# Reading a nanobody interface on a histidine phosphatase family protein

The surface this nanobody covers has two kinds of terrain. One is a set of helices that expose leucine, proline and phenylalanine side chains, with charged residues along the edge. Beside it lies a more polar region, mostly loops, rich in histidine and arginine. The target is a histidine phosphatase family protein, and the binder is a 126-residue nanobody with the usual three binding loops, CDR1 to CDR3.

Target sequence: MTDSRVETRTLVLLRHAKAEAGGEGTDDNDRPLSARGEADAAAAGAWLARHDLLPDVVICSTTRRTRQTWHGVAMGMTGAPPEGGPTGPRPTVRYEPGAYDAHPEELLALVRTADPSARSVLLVAHNPGVSLLSAFLDPGGAADEGLRTAELVVHRSTLAWPDLGGAGAPIVERHTARD

Starting nanobody: DVQLVESGGGLVQAGGSLRLSCAASGFAVKNYSMYWGRQAPGKGREWVSGIMRDGSETAYASSVKGRFTISRDNAKNTLYLQMNNLKPEDTALYYCVKYIVLRDDDDDDYTVSPYWGQGTQVTVSS

This is the structural model for those sequences.
């Protein structure tokens, strides 16, 4: 009999934290986090650490606001910015341009490529795709409202990453930094 | 304007079959993930089935898996639910569902919300 915790995979979906509005001539990709967004990202990181939800793999969109969100989360988890690496206590971080403005099926495809040995994956991405992915993975458990900025939803599954699919990963926790 | 118009419901004996249709207007079905939901008498709405935008993924509630099949016809802009081996507990108002993208109170933020059609009644007699 195998321990179910050893066979369980955890996917954390995180919508980037609040960003500054774009000004005239500002590329959307370059919008930075607001001061509130930075604080909320750190709070989300601290929450993950307290709940023993530190990721093995981080999949992060390439936009400034998602990279800054991951930076804030990393600071909140450990008190220092971790950089991705293949081994040790730090996660492997993948910056994926395909997560920007992605549909839920494109986000699912990225998650399915996670290292088979990874037990926990953090996806840092954007609405509407991240919210729609959450709803597809657990349609019965997803809230009617989508994820707010810096909100995270924890999905758990016994499926291998390539087999993750619809209704295949119930939501077990969620966190909003604003509460 | 988005509209979802369900049809094909009716009275059927247990073990029977029905095919529901959802005619969509105001958007192209091929560009969105689409869902079926239902509401039994005296109960809350529950999810039944979903299909992703590219059709590569389908999902079903455990209570209907193996009996129901979701599909769509992009040329007709129509979503379908084939329901086989119907049971009395399948009696419900069946809805087609699409998530819409809304601005939240901040122009730099977006959210989603489910939009439900008016529904079509399915009644399964024992």
């Amino acid at each position: 009999m195998t321990d179910s915790r050893v066979e369980t995979r955890t996917l954390v979906l995180l919508r980037h934290a609040k960003a500054e509005a774009g000004g005239e001539g500002t590329d959307d990709n370059d919008r930075p986090l607001s001061a509130r967004g930075e604080a909320d990202a750190a709070a989300a990181g601290a929450w993950l650490a307290r709940h023993d939800l530190l990721p093995d793999v981080v999949i992060c969109s390439t936009t400034r606001r998602t990279r800054q969100t991951w930076h804030g989360v990393a600071m909140g988890m450990t008190g220092a910015p971790p950089e991705g690496g293949p081994t040790g206590p730090r996660p492997t971080v993948r910056y994926e341009p395909g997560a920007y403005d992605a549909h839920p099926e494109e986000l699912l495809a990225l998650v399915r490529t996670a290292d088979p040995s990874a037990r926990s994956v953090l996806l840092v991405a954007h609405n509407p795709g991240v919210s729609l992915l959450s709803a597809f993975l657990d349609p019965g458990g997803a809230a009617d409202e989508g994820l707010r900025t810096a909100e995270l939803v924890v999905h758990r599954s016994t499926l291998a990453w390539p087999d993750l699919g619809g209704a295949g990963a119930p939501i077990v926790e969620r966190h909003t930094a604003r509460d | 304007d988005v509209q979802l118009v369900e049809s094909g419901g009716g009275l059927v004996q247990a073990g029977g079959s029905l095919r529901l249709s959802c005619a969509a207007s105001g958007f192209a079905v091929k560009n969105y993930s689409m869902y079926w939901g239902r509401q039994a008498p005296g109960k809350g709405r529950e999810w039944v089935s979903g299909i992703m935008r590219d059709g590569s993924e389908t999902a079903y509630a455990s209570s209907v898996k193996g009996r129901f099949t979701i599909s769509r016809d992009n040329a007709k802009n129509t979503l379908y639910l084939q329901m086989n081996n119907l049971k009395p507990e399948d009696t419900a108002l069946y809805y087609c569902v699409k998530y819409i993208v809304l601005r939240d109170d901040d122009d730099d933020d977006y959210t989603v919300s489910p939009y439900w059609g008016q529904g079509t009644q399915v009644t399964v007699s024992s």

Residues are numbered sequentially along each chain, not by an antibody scheme. Every structure and binding effect here is a computer prediction, not a measurement.

A script chooses the swaps, all of them in the nanobody. Each mutant is built on and compared with the parent sequence, meaning the best design so far.

## 1. What do Y35F, I51L and Y99F do?

The mutant ranks lower. Both tyrosines lose their hydroxyl: F35 in CDR1 settles against target F136, while F99 in CDR3 keeps target L132 but lets go of A135. L51 stays marginal. The binder's R53 also loses its salt bridge to target E106, so even conservative swaps can disturb contacts elsewhere.

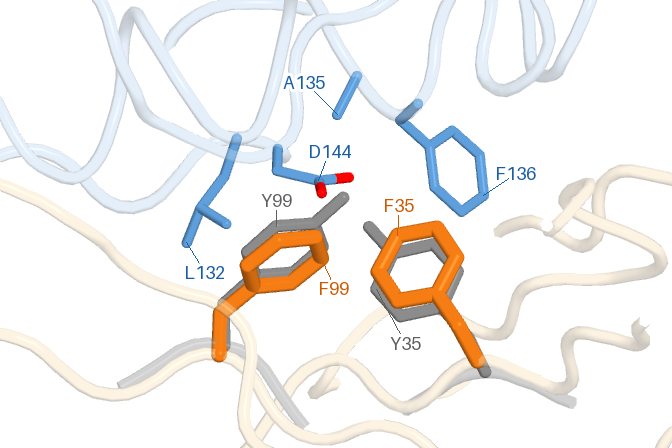
Y99F and Y35F near target L132, A135 and F136, with old side chains in gray, new ones in orange and target residues in blue. The close-ups each come from a single predicted structure, whose polar contacts are dashed; only those that persist from model to model count as bonds in the text.

## 2. How does the binder take T58I, Y99R and D109S?

Predicted binding is much weaker. R99 reaches target A135 but no longer L132, and a charged group is probably a poor substitute for a ring on this nonpolar patch. I58 only grazes the target, and S109 gives up a faint contact with target R15.

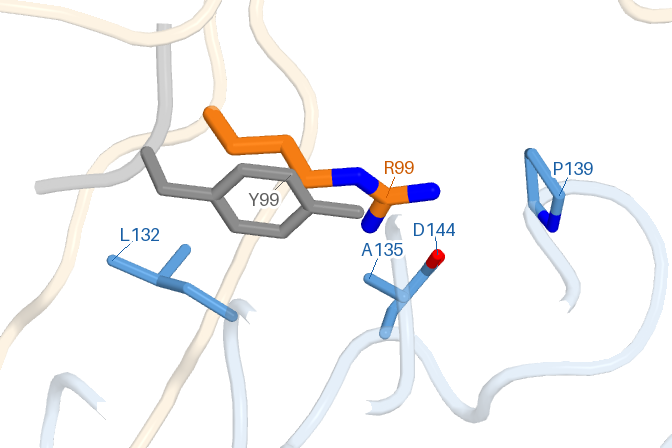
Y99R beside target L132, A135, P139 and D144.

## 3. What about Y35I, D109S and S113V?

This mutant ranks far lower. I35 loses the tyrosine's light touch on target L132 and F136, S109 now hydrogen-bonds to target R15, and V113 remains peripheral. These modest changes don't explain so large a drop.

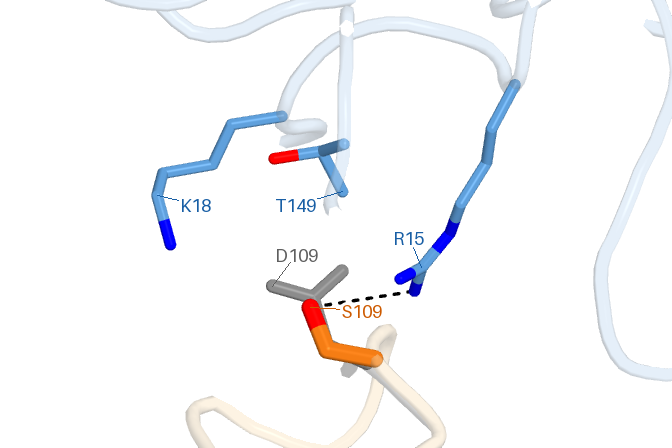
D109S with target R15, K18 and T149.

## 4. What happens with I51F, M52N and T58V in CDR2?

The design ranks far lower, and the model cannot place it reliably on the target. In the parent sequence, M52 lies against target P104, E105, L108 and F136. A short, polar asparagine may suit that largely greasy site poorly, though the bulkier F51 or V58 could also be responsible.

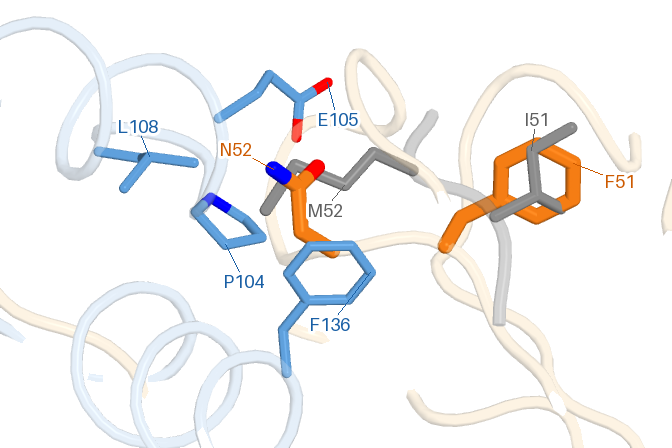
M52N and I51F, overlaid on the parent's pose, near target P104, E105, L108 and F136.

## 5. Do E57M and T111N change the ranking?

It stays about level, so neither swap is kept. M57 preserves contact with target L108 and F136 but trades the salt bridge to R112 for simple packing. N111 adds hydrogen bonds to target N127 and the backbone of G146 and L147. Gains and losses may cancel.

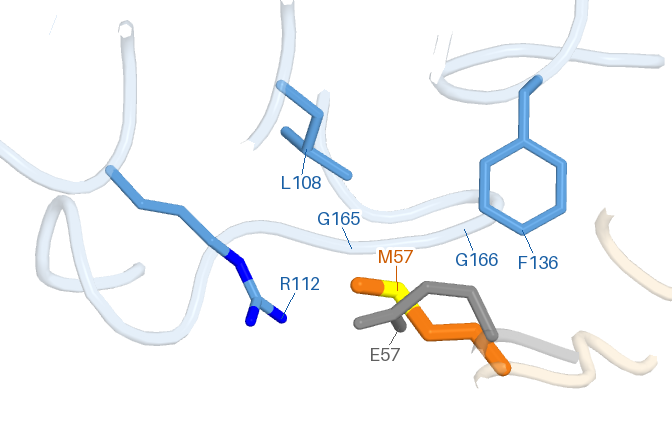
E57M among target L108, R112, F136 and G166.

## 6. Where do Y35W, R53Y and Y110L lead?

They lead to weaker predicted binding. W35 spreads over target A135, F136 and P139, and L110 keeps the backbone hydrogen bond to target N127 while adding one to R15. But Y53 cannot reproduce arginine's salt bridges to target E105 and E106, and it drops the hydrogen bond to H103. That loss plausibly outweighs the extra packing.

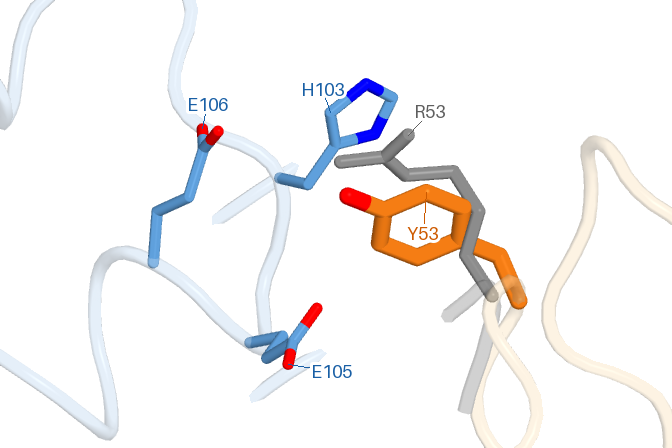
R53Y facing target H103, E105 and E106.

## 7. What comes of M52L and V101F?

The pair ranks higher and becomes the parent sequence. In CDR3, V101 reached only target P128, whereas the larger F101 also covers L132. L52 stays against target E105 and F136, and the binder's Y35 and W47 pick up target P139 and G140, respectively. Fuller coverage of the nonpolar helices is a likely reason, though the two swaps share the credit.

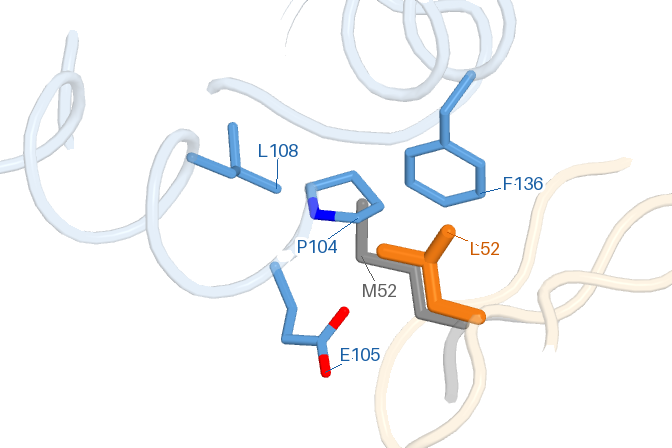
M52L next to target P104, E105, L108 and F136.

## 8. How do E57Q, F101D and D107E fare?

Predicted binding is far weaker, with no trustworthy model of the complex. D101 puts a charge where a ring covered target P128 and L132, and Q57 removes the charge that paired with target R112. E107 lengthens a CDR3 side chain that was forming salt bridges with target R15 and R31. Any of these could contribute.

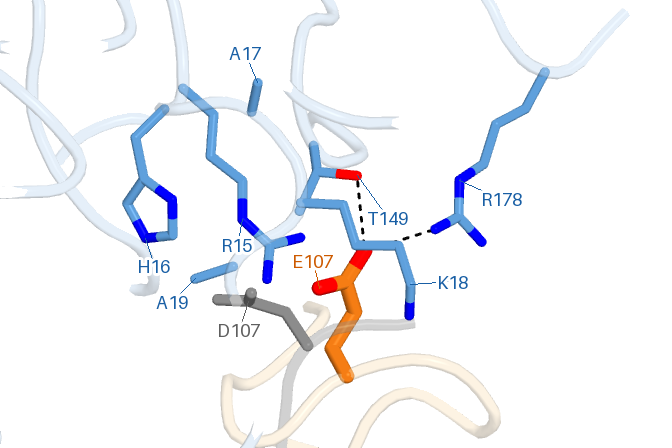
D107E in the region of target R15, K18, A19 and T149.

## 9. What follows from G50F, T58G and Y110H?

The mutant ranks much lower. F50 reaches target A135, F136 and P139, but the whole binder shifts, perhaps to make room for a ring where there was no side chain. G58 remains marginal. H110 leaves target N127 for E145 and R148, and the salt bridge from the binder's D104 to target R15 breaks.

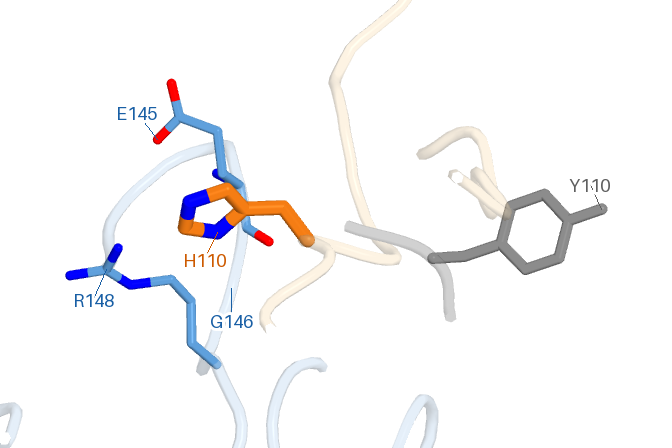
Y110H near target E145, G146 and R148, with the parent overlaid on the mutant's pose.

## 10. And Y110H with A59V?

Predicted binding again weakens sharply. V59 adds target A167 to its neighbors, but H110 loses the backbone hydrogen bond to target N127, and the binder's D104 and D107 both disengage from target R15. Both mutants carrying H110 lose that hydrogen bond, which suggests histidine unsettles CDR3, although it is never tried alone.

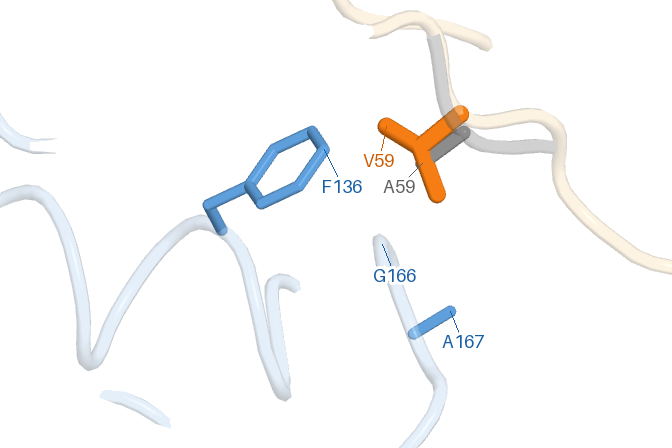
A59V alongside target F136, G166 and A167.

## 11. What do D109E, T111N and S113R do in CDR3?

This mutant ranks higher, and all three swaps enter the parent sequence. D109 only skimmed the polar pocket. With one more methylene, E109 forms salt bridges with target R15 and R65 and hydrogen bonds with H16, H126 and the N127 backbone, while the binder's D107 gives up R15.

N111 again bonds to target N127 and the G146 and L147 backbone, and R113 merely brushes target D144 and E145. The richer polar network probably helps, but no swap is isolated.

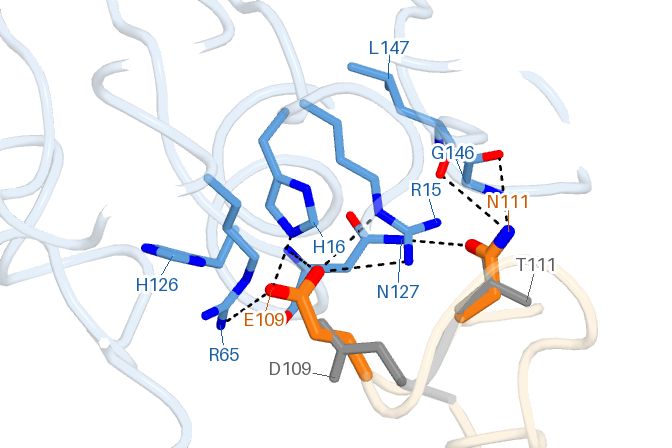
D109E and T111N with target R15, H16, R65, H126, N127, G146 and L147.

## 12. What is the effect of D106N and D107P?

The ranking falls. N106 bonds to the backbone of target A19 but loses the aspartate's links to K18, R148 and T149. P107 touches target A21 in place of a salt bridge to R31, and the binder's E109 loses part of its hold. Removing acids from this basic surface seems costly, even with a new salt bridge from the binder's D105 to target K18.

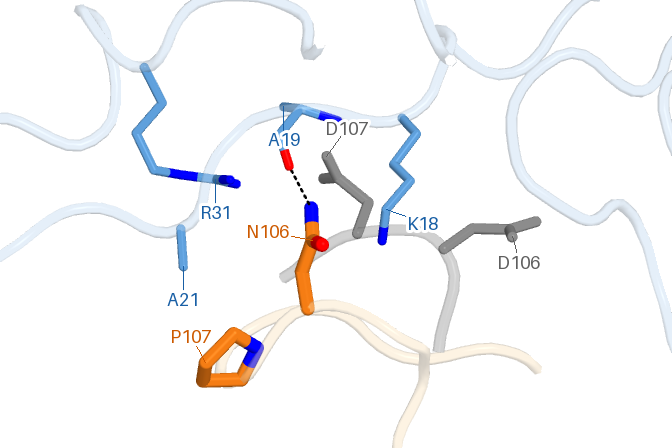
D106N and D107P near target K18, A19, A21 and R31, with the parent overlaid on the mutant's pose.

## 13. How about S33K, D104Y and D106G?

Predicted binding drops steeply, and the binder's placement becomes uncertain. The swaps remove the acids that paired with target R15 and R148, and put a long lysine where S33 just reached target P104. Lost charge pairing would fit the previous mutant, but crowding is also possible.

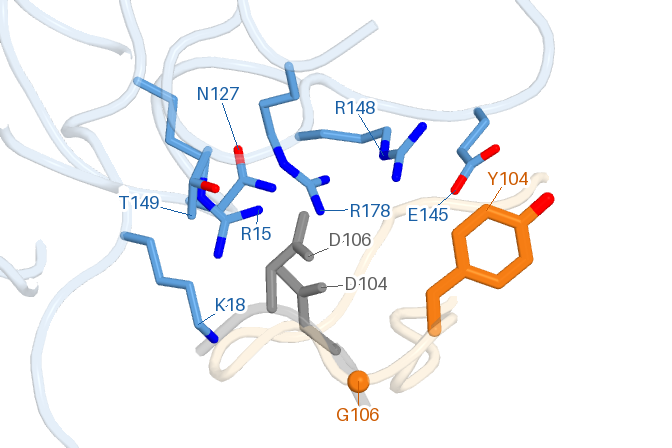
D106G and D104Y, overlaid on the parent's pose, near target R15, K18, R148 and T149.

## 14. Do D54H and E109D make a difference?

The mutant ranks about the same, and the parent sequence stays. H54 removes a negative charge that sat close to target E105 and makes no lasting contact itself. D109 keeps target H16 and N127 but loses the salt bridges to R15 and R65. Relieved repulsion may offset that loss, or glutamate's extra reach may matter less than its contacts suggest.

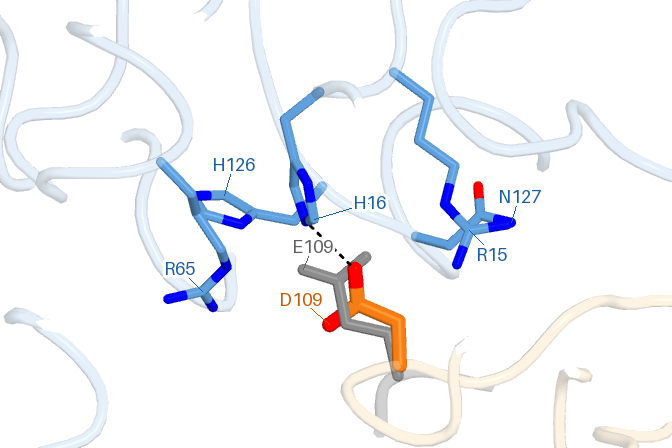
E109D with target R15, H16, R65, H126 and N127.

## 15. Where do E109L and V112H land?

They land far below the parent sequence. L109 can neither pair with arginines nor hydrogen-bond through its side chain, and it loses hold of the pocket. H112 moves from target P128 and L132 toward S131, giving up the backbone hydrogen bond to G146. Each swap appears to mismatch its site, one too greasy and the other too polar and bulky.

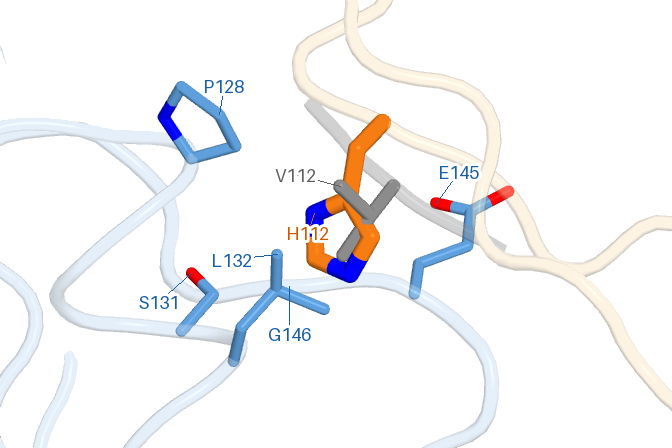
V112H among target P128, S131, L132 and G146.

## 16. What happens with E57D, F101I and P114A?

Predicted binding is weaker. The shorter D57 keeps the salt bridge to target R112 but no longer reaches L108. I101 loses target L132 and hardly meets P128. A114 gains a backbone hydrogen bond to target D144 and several CDR3 contacts rearrange, but this apparently fails to repay the thinner nonpolar coverage.

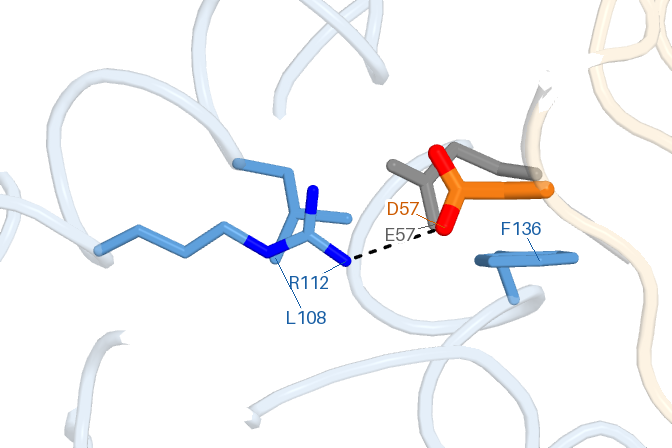
E57D beside target L108, R112 and F136.

## 17. What do Y35R and R53E bring?

The mutant ranks lower. R35 gives up the tyrosine's packing against target F136 and its hydrogen bond to that residue's backbone, and only grazes P139. E53 still hydrogen-bonds to target H103, but replaces the salt bridges to E105 and E106 with a like charge beside E105. Both changes plausibly hurt.

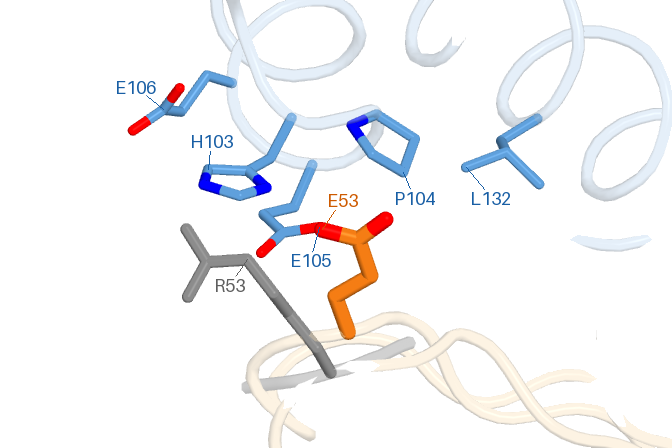
R53E near target H103, P104, E105 and E106.

## What this target wants from a binder

The best design is mutant 11, which carries M52L, V101F, D109E, T111N and S113R. It ranks far higher than the starting nanobody, and its interface is modelled with confidence.

Final nanobody: DVQLVESGGGLVQAGGSLRLSCAASGFAVKNYSMYWGRQAPGKGREWVSGILRDGSETAYASSVKGRFTISRDNAKNTLYLQMNNLKPEDTALYYCVKYIFLRDDDDDEYNVRPYWGQGTQVTVSS

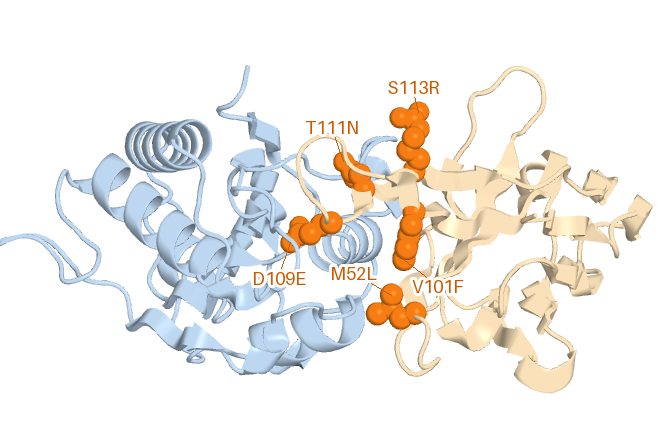
The final complex, with the target in pale blue, the binder in pale orange and side chains that differ from the start as orange spheres.

On the helices, the predictions favor nonpolar and aromatic coverage. The binder's Y35, W47, L52 and A59 gather around target F136 and P139, while its Y99, F101 and V112 cover target P128, L132 and A135. At the edge, they favor a positive residue at binder position 53, facing target E105 and E106. Position 57 does best with a long side chain, glutamate or perhaps methionine, that reaches target L108.

In the polar region, the predictions favor an acidic CDR3, with D104, D106, D107 and E109 facing target R15, R31, R65 and R148. Aspartate may also serve at 109. The binder's Y110, N111 and V112 add hydrogen bonds to target N127 and the G146 and L147 backbone.

The changes to avoid are charged or small polar residues on the nonpolar patch, loss of the positive charge at 53, removal of the CDR3 acids, a bulky residue at 50, and histidine at 110 or 112. Because every mutant combines swaps, these are predicted patterns, and the share of any single residue remains uncertain.